Student: The target is a Clostridium swellfunianum protein with an Activator of Hsp90 ATPase homologue 1/2-like C-terminal domain: MKTLTFETTILTTLEKLWSAWTCPELITKWFAPEANISPVVGGAFELFFDPSNKEHMTTKGCKIIEFNPYKTLSVTWKGPDDFENIMNKTPLTVVNVTFLEEGKLLKVKVAHCGFGDDKQWNDAINWHEIAWNGVLISLKDYLENNEGVCCCCS

The starting binder is this nanobody: QVQLVESGGGLVQAGDSLRLSCAASGLTLSDYIMGWFRQAPGREREFVASIPSGSPYTYGTDSVKGRFAISRDNAKNTMYLQMNSLKPEDTAVYYCAALDPGRPPFFKLYWGQGTQVTVSS

Predicted starting complex, target first:
């Protein structure tokens, strides 16, 4: 079993960073076009990457499994359609997001756990390496430019 | 039909520099998350660096940070990997990759054929 780890540092506030992950109106500015998030343990954490067909490219059915405000967010996860046969079956992979203050910067760390070891899983690993790096850079760009940021989910 | 063609590989000495190119056709490179991967003999393919669509930011794995720089030229529809201070452990086949972040088929990852980089001590 393999864990993928990613991190970036962002010039932002902890409140803005936390809200970007937990508020559906904000997460849709940088991560996915549509989202359904109920910010409690056991609540939904569902992203929809294809609004025209919500049965595909989605984390529908995924849940928050750890919710420690401003510190940690852990969710179950599903993969893209190409990997549904390994990633969208129980046990699901888990995404752990942690937030750390480092001087005037915030560090966000993503640990994506539960990847298997065979060829099919290695293809999924390679896919997620490029996807998560793109996602974290999108987050950094969104928060540091502060364009159109809504604070209404605090 | 999406095609990615790498070039610029070769045999170099430790400490040398090399620039890889990835020419894309069948896609507009600026609309994709672009990346470089590498595969050393007997190892799994591993991530090297990426550049998302529309952003000036880039990301590179720790082992190449400060030595490798990813860039793109949207007018030529070409991505580059500038590799400086090469080490023998950088020896691998280098693959360019493109990920479609938001159009059907969503999140399909396209691969080039690879280019060999060999760094001798």
């Amino acid at each position: 079993m393999k864990t993928l780890t990613f991190e970036t540092t962002i010039l932002t506030t902890l409140e803005k960073l936390w809200s970007a992950w937990t508020c559906p109106e904000l997460i849709t500015k940088w991560f996915a076009p549509e989202a359904n998030i109920s910010p409690v343990v056991g609540g939904a954490f569902e992203l929809f990457f294809d609004p025209s067909n919500k049965e595909h490219m989605t984390t529908k059915g995924c849940k928050i499994i750890e919710f420690n405000p401003y510190k940690t967010l852990s969710v179950t996860w599903k993969g893209p359609d190409d990997f549904e046969n390994i990633m969208n079956k129980t046990p699901l992979t888990v995404v752990n997001v942690t937030f750390l203050e480092e001087g005037k910067l915030l560090k966000v760390k993503v640990a994506h756990c539960g990847f298997g070891d065979d060829k099919q899983w290695n293809d999924a690993i390679n896919w997620h390496e490029i996807a998560w790096n793109g996602v974290l850079i999108s987050l950094k760009d969104y928060l540091e430019n502060n364009e159109g940021v809504c604070c209404c989910c605090s | 039909q999406v095609q990615l063609v790498e070039s610029g590989g070769g045999l170099v000495q430790a400490g040398d520099s090399l620039r890889l190119s990835c020419a894309a056709s069948g896609l507009t490179l600026s609309d994709y998350i672009m990346g470089w991967f590498r595969q050393a003999p007997g190892r799994e393919r591993e991530f090297v660096a990426s550049i998302p669509s529309g952003s000036p930011y880039t990301y590179g794995t720790d082992s190449v940070k400060g030595r490798f720089a990813i860039s793109r030229d949207n007018a030529k529809n070409t991505m580059y990997l500038q590799m400086n201070s090469l080490k023998p452990e950088d020896t691998a086949v280098y693959y360019c990759a493109a990920l479609d972040p938001g159009r059907p088929p969503f999140f399909k990852l396209y691969w080039g054929q690879g280019t060999q980089v060999t760094v001798s001590s």

Where does it sit?

Tutor: Mainly along the target's helical stretch from Asn122 to Glu144, and against loop residues Phe49, Asp50 and Met57, numbering each chain sequentially. All structures and outcomes here come from computation rather than experiment.

Student: What does the first trial, G35I/Y59T, do?

Tutor: It gives a much poorer predicted binder. Originally, the binder's Gly35 grazes target Ile130 and its Tyr59 rests against target Asn133. With both swaps, no reliable pose emerges, so contacts cannot explain the result.

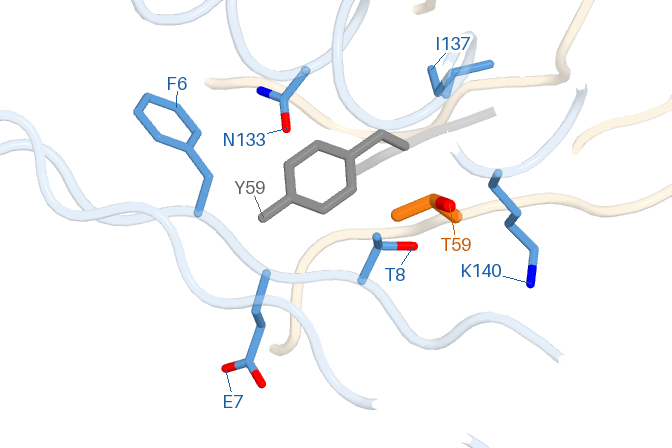
Y59T near target Asn133 and Ile137, with the old side chain gray, the new one orange and target residues blue. Dashes in these pictures mark polar contacts in a single prediction; the text counts only contacts that most of the models share.

Student: And Y57Q/P101L on the starting design?

Tutor: That is a better predicted binder and becomes the running best. In CDR2, Gln57 keeps target Ile137 but loses tyrosine's contacts with Lys140 and Asp141 and its hydrogen bond to Glu144. In CDR3, Leu101 reaches target Gly134, where proline had no lasting contact. Covering the helix with a nonpolar side chain may help, though neither swap is isolated.

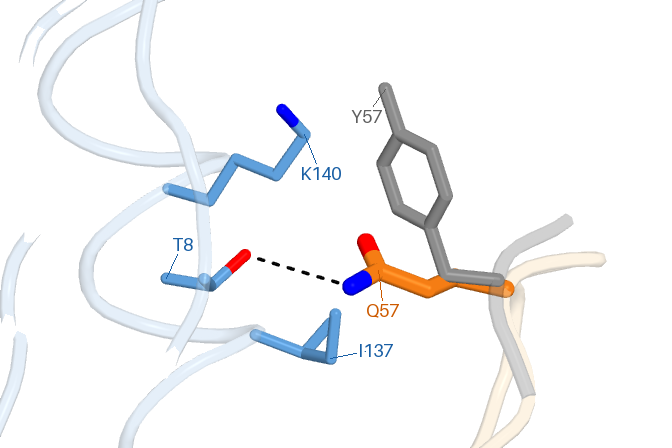
Y57Q near target Ile137 and Lys140, with the old binder laid onto the new pose.

Student: What about adding P52L/Y59R?

Tutor: The result is a better predicted binder, and both swaps carry forward. In CDR2, Leu52 extends proline's contact with target Ile137 to Ser138. Arg59 retains tyrosine's contacts with target Asn133 and Ile137, adds Leu136, and hydrogen-bonds to Asn133 and the Glu7 backbone. Its long stem and polar tip seem suited to spanning helix and strand.

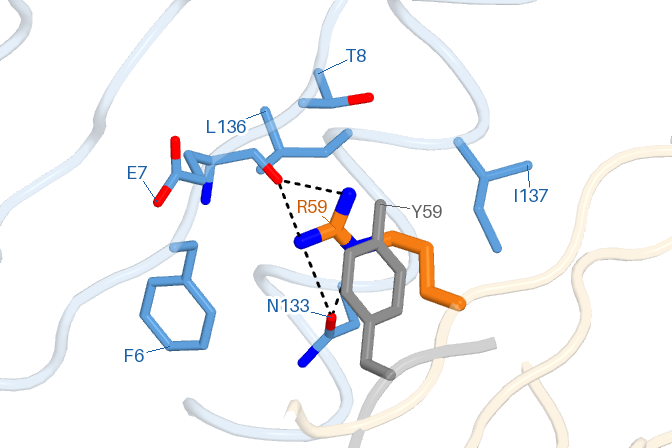
Y59R among target Glu7, Asn133, Leu136 and Ile137.

Student: How does I33W/K108Y fare?

Tutor: It is a far poorer predicted binder. In CDR1, Ile33 lies against target Ile130 and Gly134; Trp33 meets Ala131, Gly134 and Val135 instead. Tyr108 only brushes target Asp82, where lysine had no stable contact. The binder shifts, perhaps to accommodate the bulky tryptophan, and its Leu109 loses target Ile130.

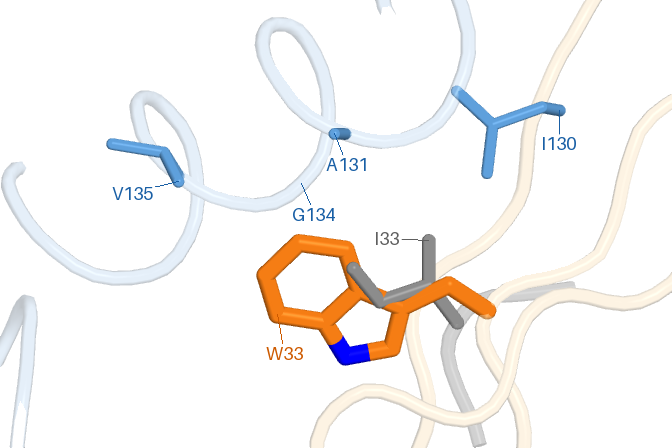
I33W beside target Ile130, Ala131, Gly134 and Val135.

Student: And I33W/R59Y?

Tutor: This makes a poorer predicted binder than the running best. Trp33 keeps target Ile130 and Gly134 and adds Ala131, Val135 and Cys151, but Tyr59 lacks arginine's hydrogen bonds and retains only target Asn133. Broader contact at one position need not improve the whole design.

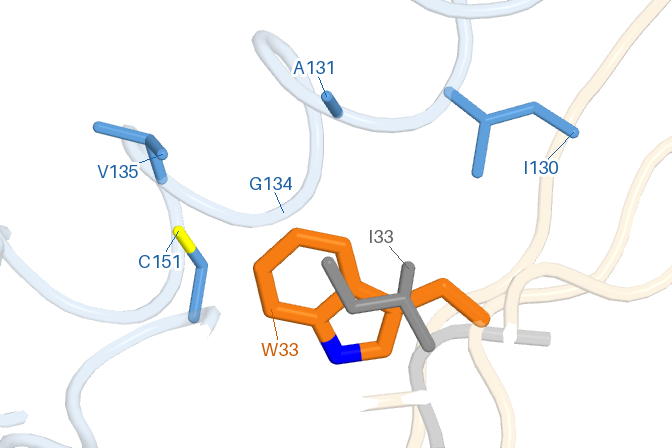
I33W with target Ile130, Gly134, Val135 and Cys151.

Student: What happens with L52A/K108Y?

Tutor: The design becomes a poorer predicted binder. Ala52 reaches target Ile137 but not Ser138, and Tyr108 again just skims target Asp82. The binder's framework residues Phe37 and Phe47 also lose target Glu129 and Asn133, respectively. The smaller alanine may give the helix less support.

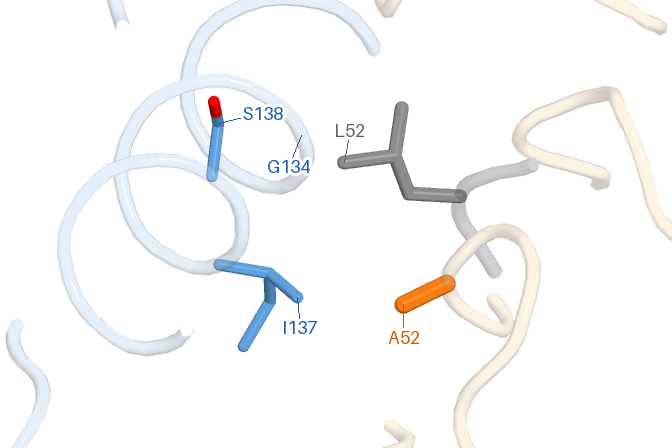
L52A near target Ile137 and Ser138.

Student: What about S50Y/F107G?

Tutor: A much poorer predicted binder results. Tyr50 presses against target Asn133 and Ile137, which serine only grazes. In CDR3, Gly107 preserves the backbone hydrogen bond to target Trp127 but gives up phenylalanine's packing with Phe49, Met57 and Trp127. Emptying that hydrophobic patch is plausibly costly, though tyrosine may contribute.

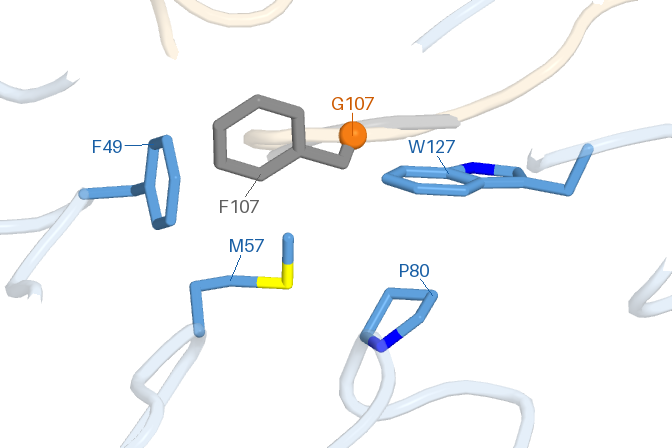
F107G beside target Phe49, Met57 and Trp127.

Student: And I33V/R59Y?

Tutor: It is a poorer predicted binder. The shorter Val33 holds target Ile130 but loses Gly134, while Tyr59 keeps only target Asn133, without hydrogen bonds. The binder also repositions. Both swaps reduce contact, so either could be responsible.

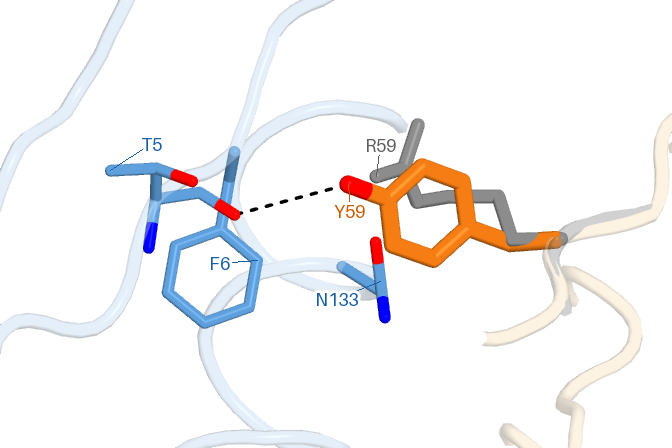
R59Y near target Phe6 and Asn133, with the old binder laid onto the new pose.

Student: How about S50L/F107M?

Tutor: That pair yields a poorer predicted binder. Met107 preserves phenylalanine's contacts, including the backbone hydrogen bond, and Leu50 settles against target Asn133. Yet the pose moves, and binder Ser55 loses its hydrogen bond to target Asp141. Position 50 may have little room, or flexible methionine may fit less snugly than a ring.

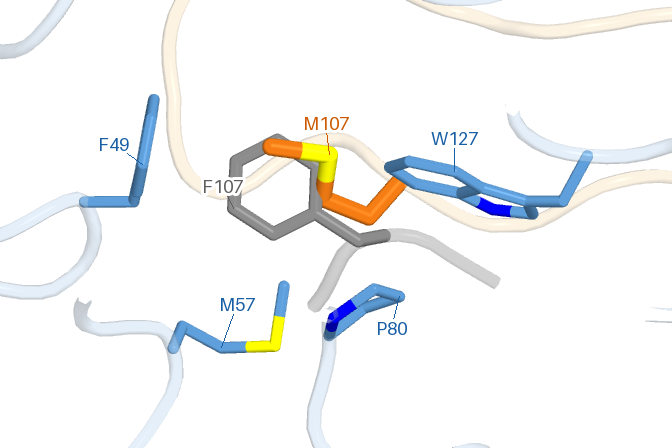
F107M beside target Phe49, Met57 and Trp127.

Student: What does S55L/L99R do?

Tutor: It produces a far poorer predicted binder. Leu55 touches target Ile137 and Asp141 but cannot make serine's hydrogen bond. In CDR3, Arg99 meets the same target residues as leucine: Trp127, Ile130 and Ala131. Placing a charge on that nonpolar surface is a likely penalty.

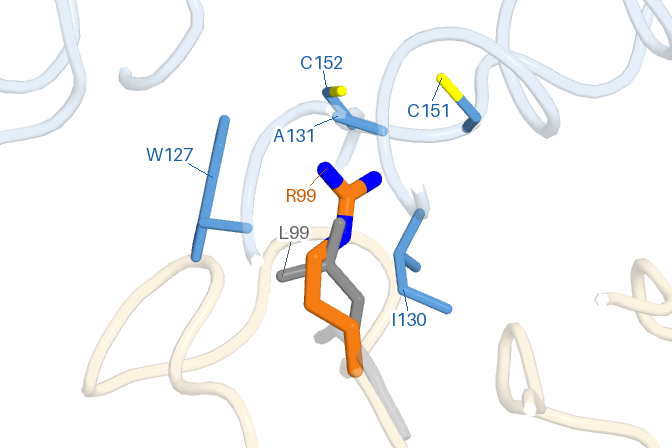
L99R against target Trp127, Ile130 and Ala131.

Student: And S55Q/R59G?

Tutor: It is a comparable predicted binder, and the running best stays. Gln55 trades serine's hydrogen bond to target Asp141 for contact with Ile137, while Gly59 loses all of arginine's interactions. The contacts don't explain the tie, which cautions against treating Arg59 as indispensable.

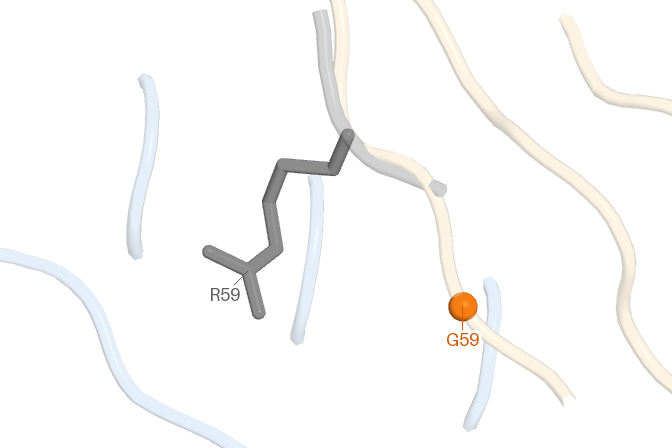
R59G, with the old binder laid onto the new pose and no target residue close enough to draw.

Student: What about G54N/P105G?

Tutor: This is a better predicted binder and becomes the running best. Neither glycine nor asparagine at CDR2 position 54 makes lasting target contact. In CDR3, Gly105 lightly brushes target Asp50 and Met57, where proline had no persistent contact. So little contact hardly explains the gain; a more flexible loop might settle more easily.

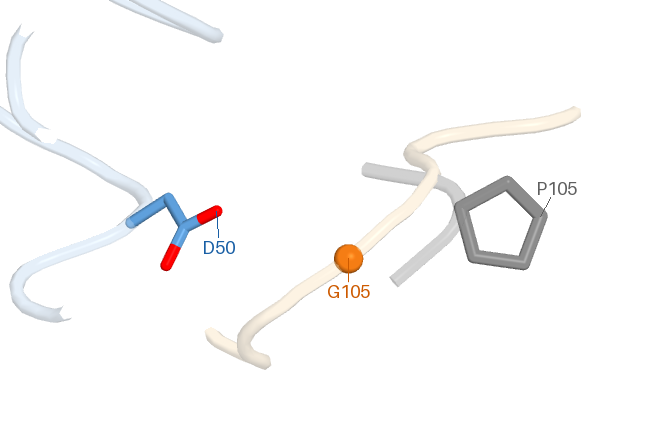
P105G near target Asp50, with the old binder laid onto the new pose.

Student: On that design, how does R59Y/F107G fare?

Tutor: It comes out a poorer predicted binder. Tyr59 touches only target Asn133, giving up arginine's hydrogen bonds, which now include one to Thr8. Gly107 keeps its backbone bond to target Trp127 but leaves Phe49 and Met57. Either loss could matter.

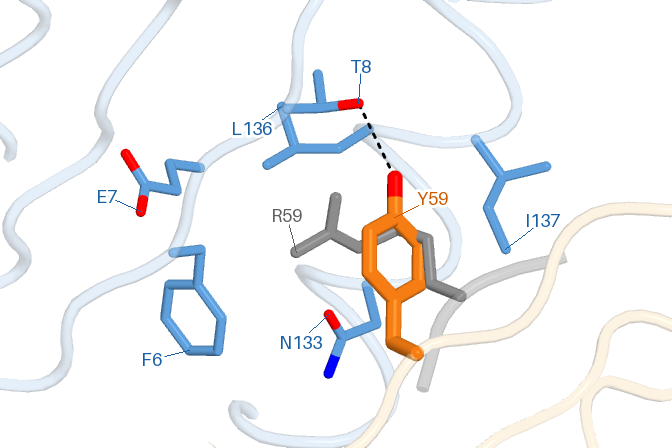
R59Y near target Glu7, Thr8 and Asn133.

Student: And L52A/R59Y?

Tutor: Those swaps make a poorer predicted binder. Ala52 loses target Ser138, and Tyr59 lies against target Phe6 and Asn133 without arginine's hydrogen bonds. As with the earlier L52A, the binder's Phe37 and Phe47 lose contacts, suggesting that leucine helps seat the framework.

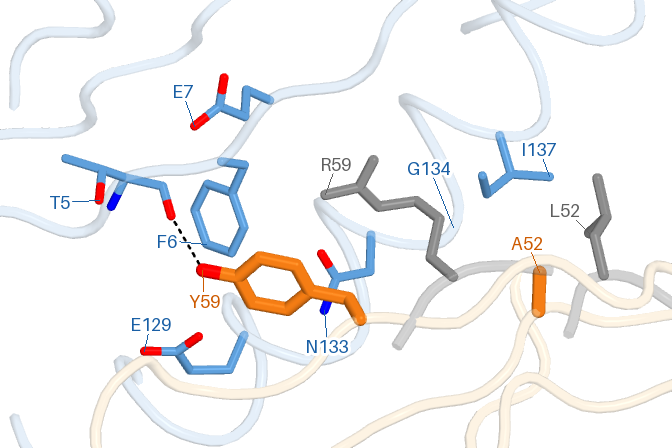
R59Y and L52A with target Phe6, Asn133 and Ile137.

Student: What about R59Y/G102R?

Tutor: The outcome is a poorer predicted binder. Tyr59 has no lasting target contact here, and neither does Arg102 in CDR3, where glycine grazes target Phe49. Every design restoring Tyr59 falls behind, although always alongside another swap.

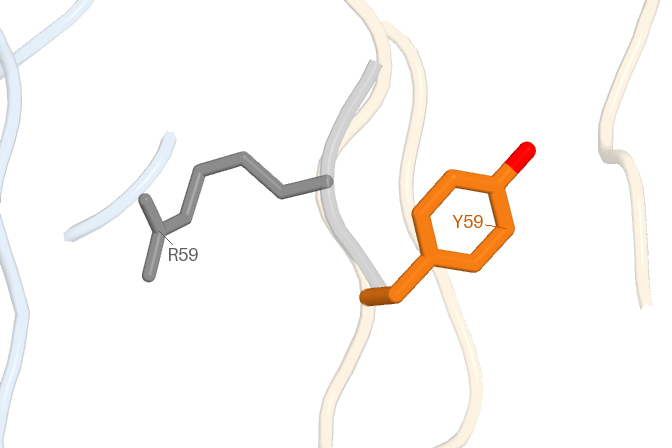
R59Y, with the old binder laid onto the new pose and no target residue near enough to draw.

Student: And L101P/G105P?

Tutor: Restoring both prolines gives a much poorer predicted binder. Leu101, by now against target Trp127 and Ala131, loses those contacts, and Gly105's light touch on target Asp50 and Met57 disappears. The binder shifts as well. Rigid prolines may keep CDR3 from following this surface.

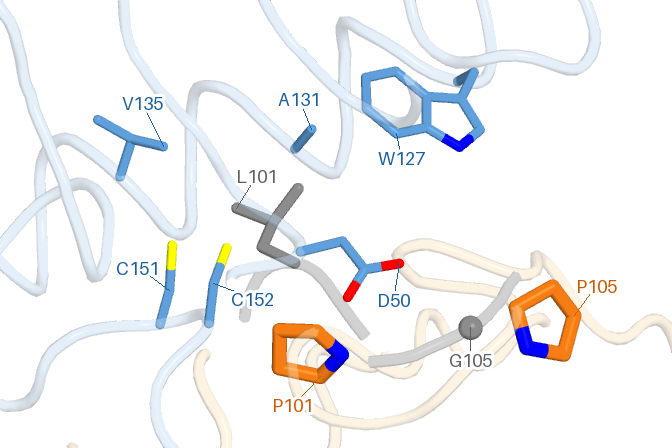
L101P and G105P with target Asp50, Trp127 and Ala131.

Student: Which design is best overall?

Tutor: The one carrying P52L/G54N/Y57Q/Y59R/P101L/P105G, a far better predicted binder than the start, with a confidently modelled interface: QVQLVESGGGLVQAGDSLRLSCAASGLTLSDYIMGWFRQAPGREREFVASILSNSPQTRGTDSVKGRFAISRDNAKNTMYLQMNSLKPEDTAVYYCAALDLGRPGFFKLYWGQGTQVTVSS

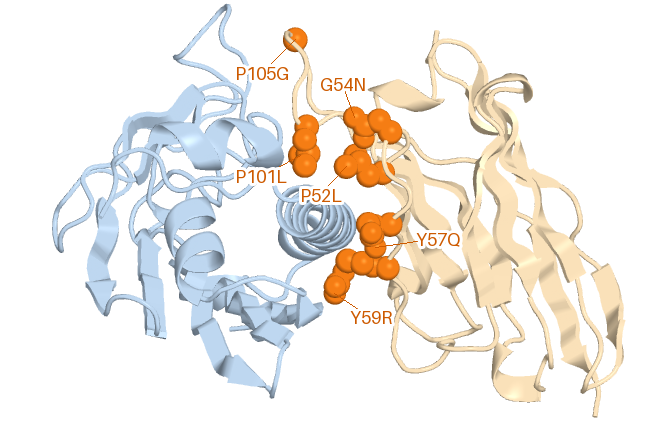
The final complex, with the target pale blue, the binder pale orange and side chains that differ from the start as orange spheres.

Student: So what does this target want from a binder?

Tutor: The predictions favor nonpolar cover for target Trp127, Ile130 and Ala131, supplied by binder Ile33, Leu99, Leu101 and Leu109, with Phe107 against target Phe49 and Met57. Framework Phe37, Phe47 and Trp111, never swapped, also line the helix. Farther along, they favor binder Leu52 at target Ile137 and Ser138, and polar Gln57 beside target Lys140 and Asp141. Binder Arg59 links helix and strand and looks preferable to tyrosine, though glycine is tolerated alongside Gln55.

They disfavor designs with charge at binder position 99, bulk at 50, tryptophan or valine at 33, alanine at 52, glycine at 107, or prolines at both 101 and 105. Because the swaps come in pairs, each individual preference remains an inference.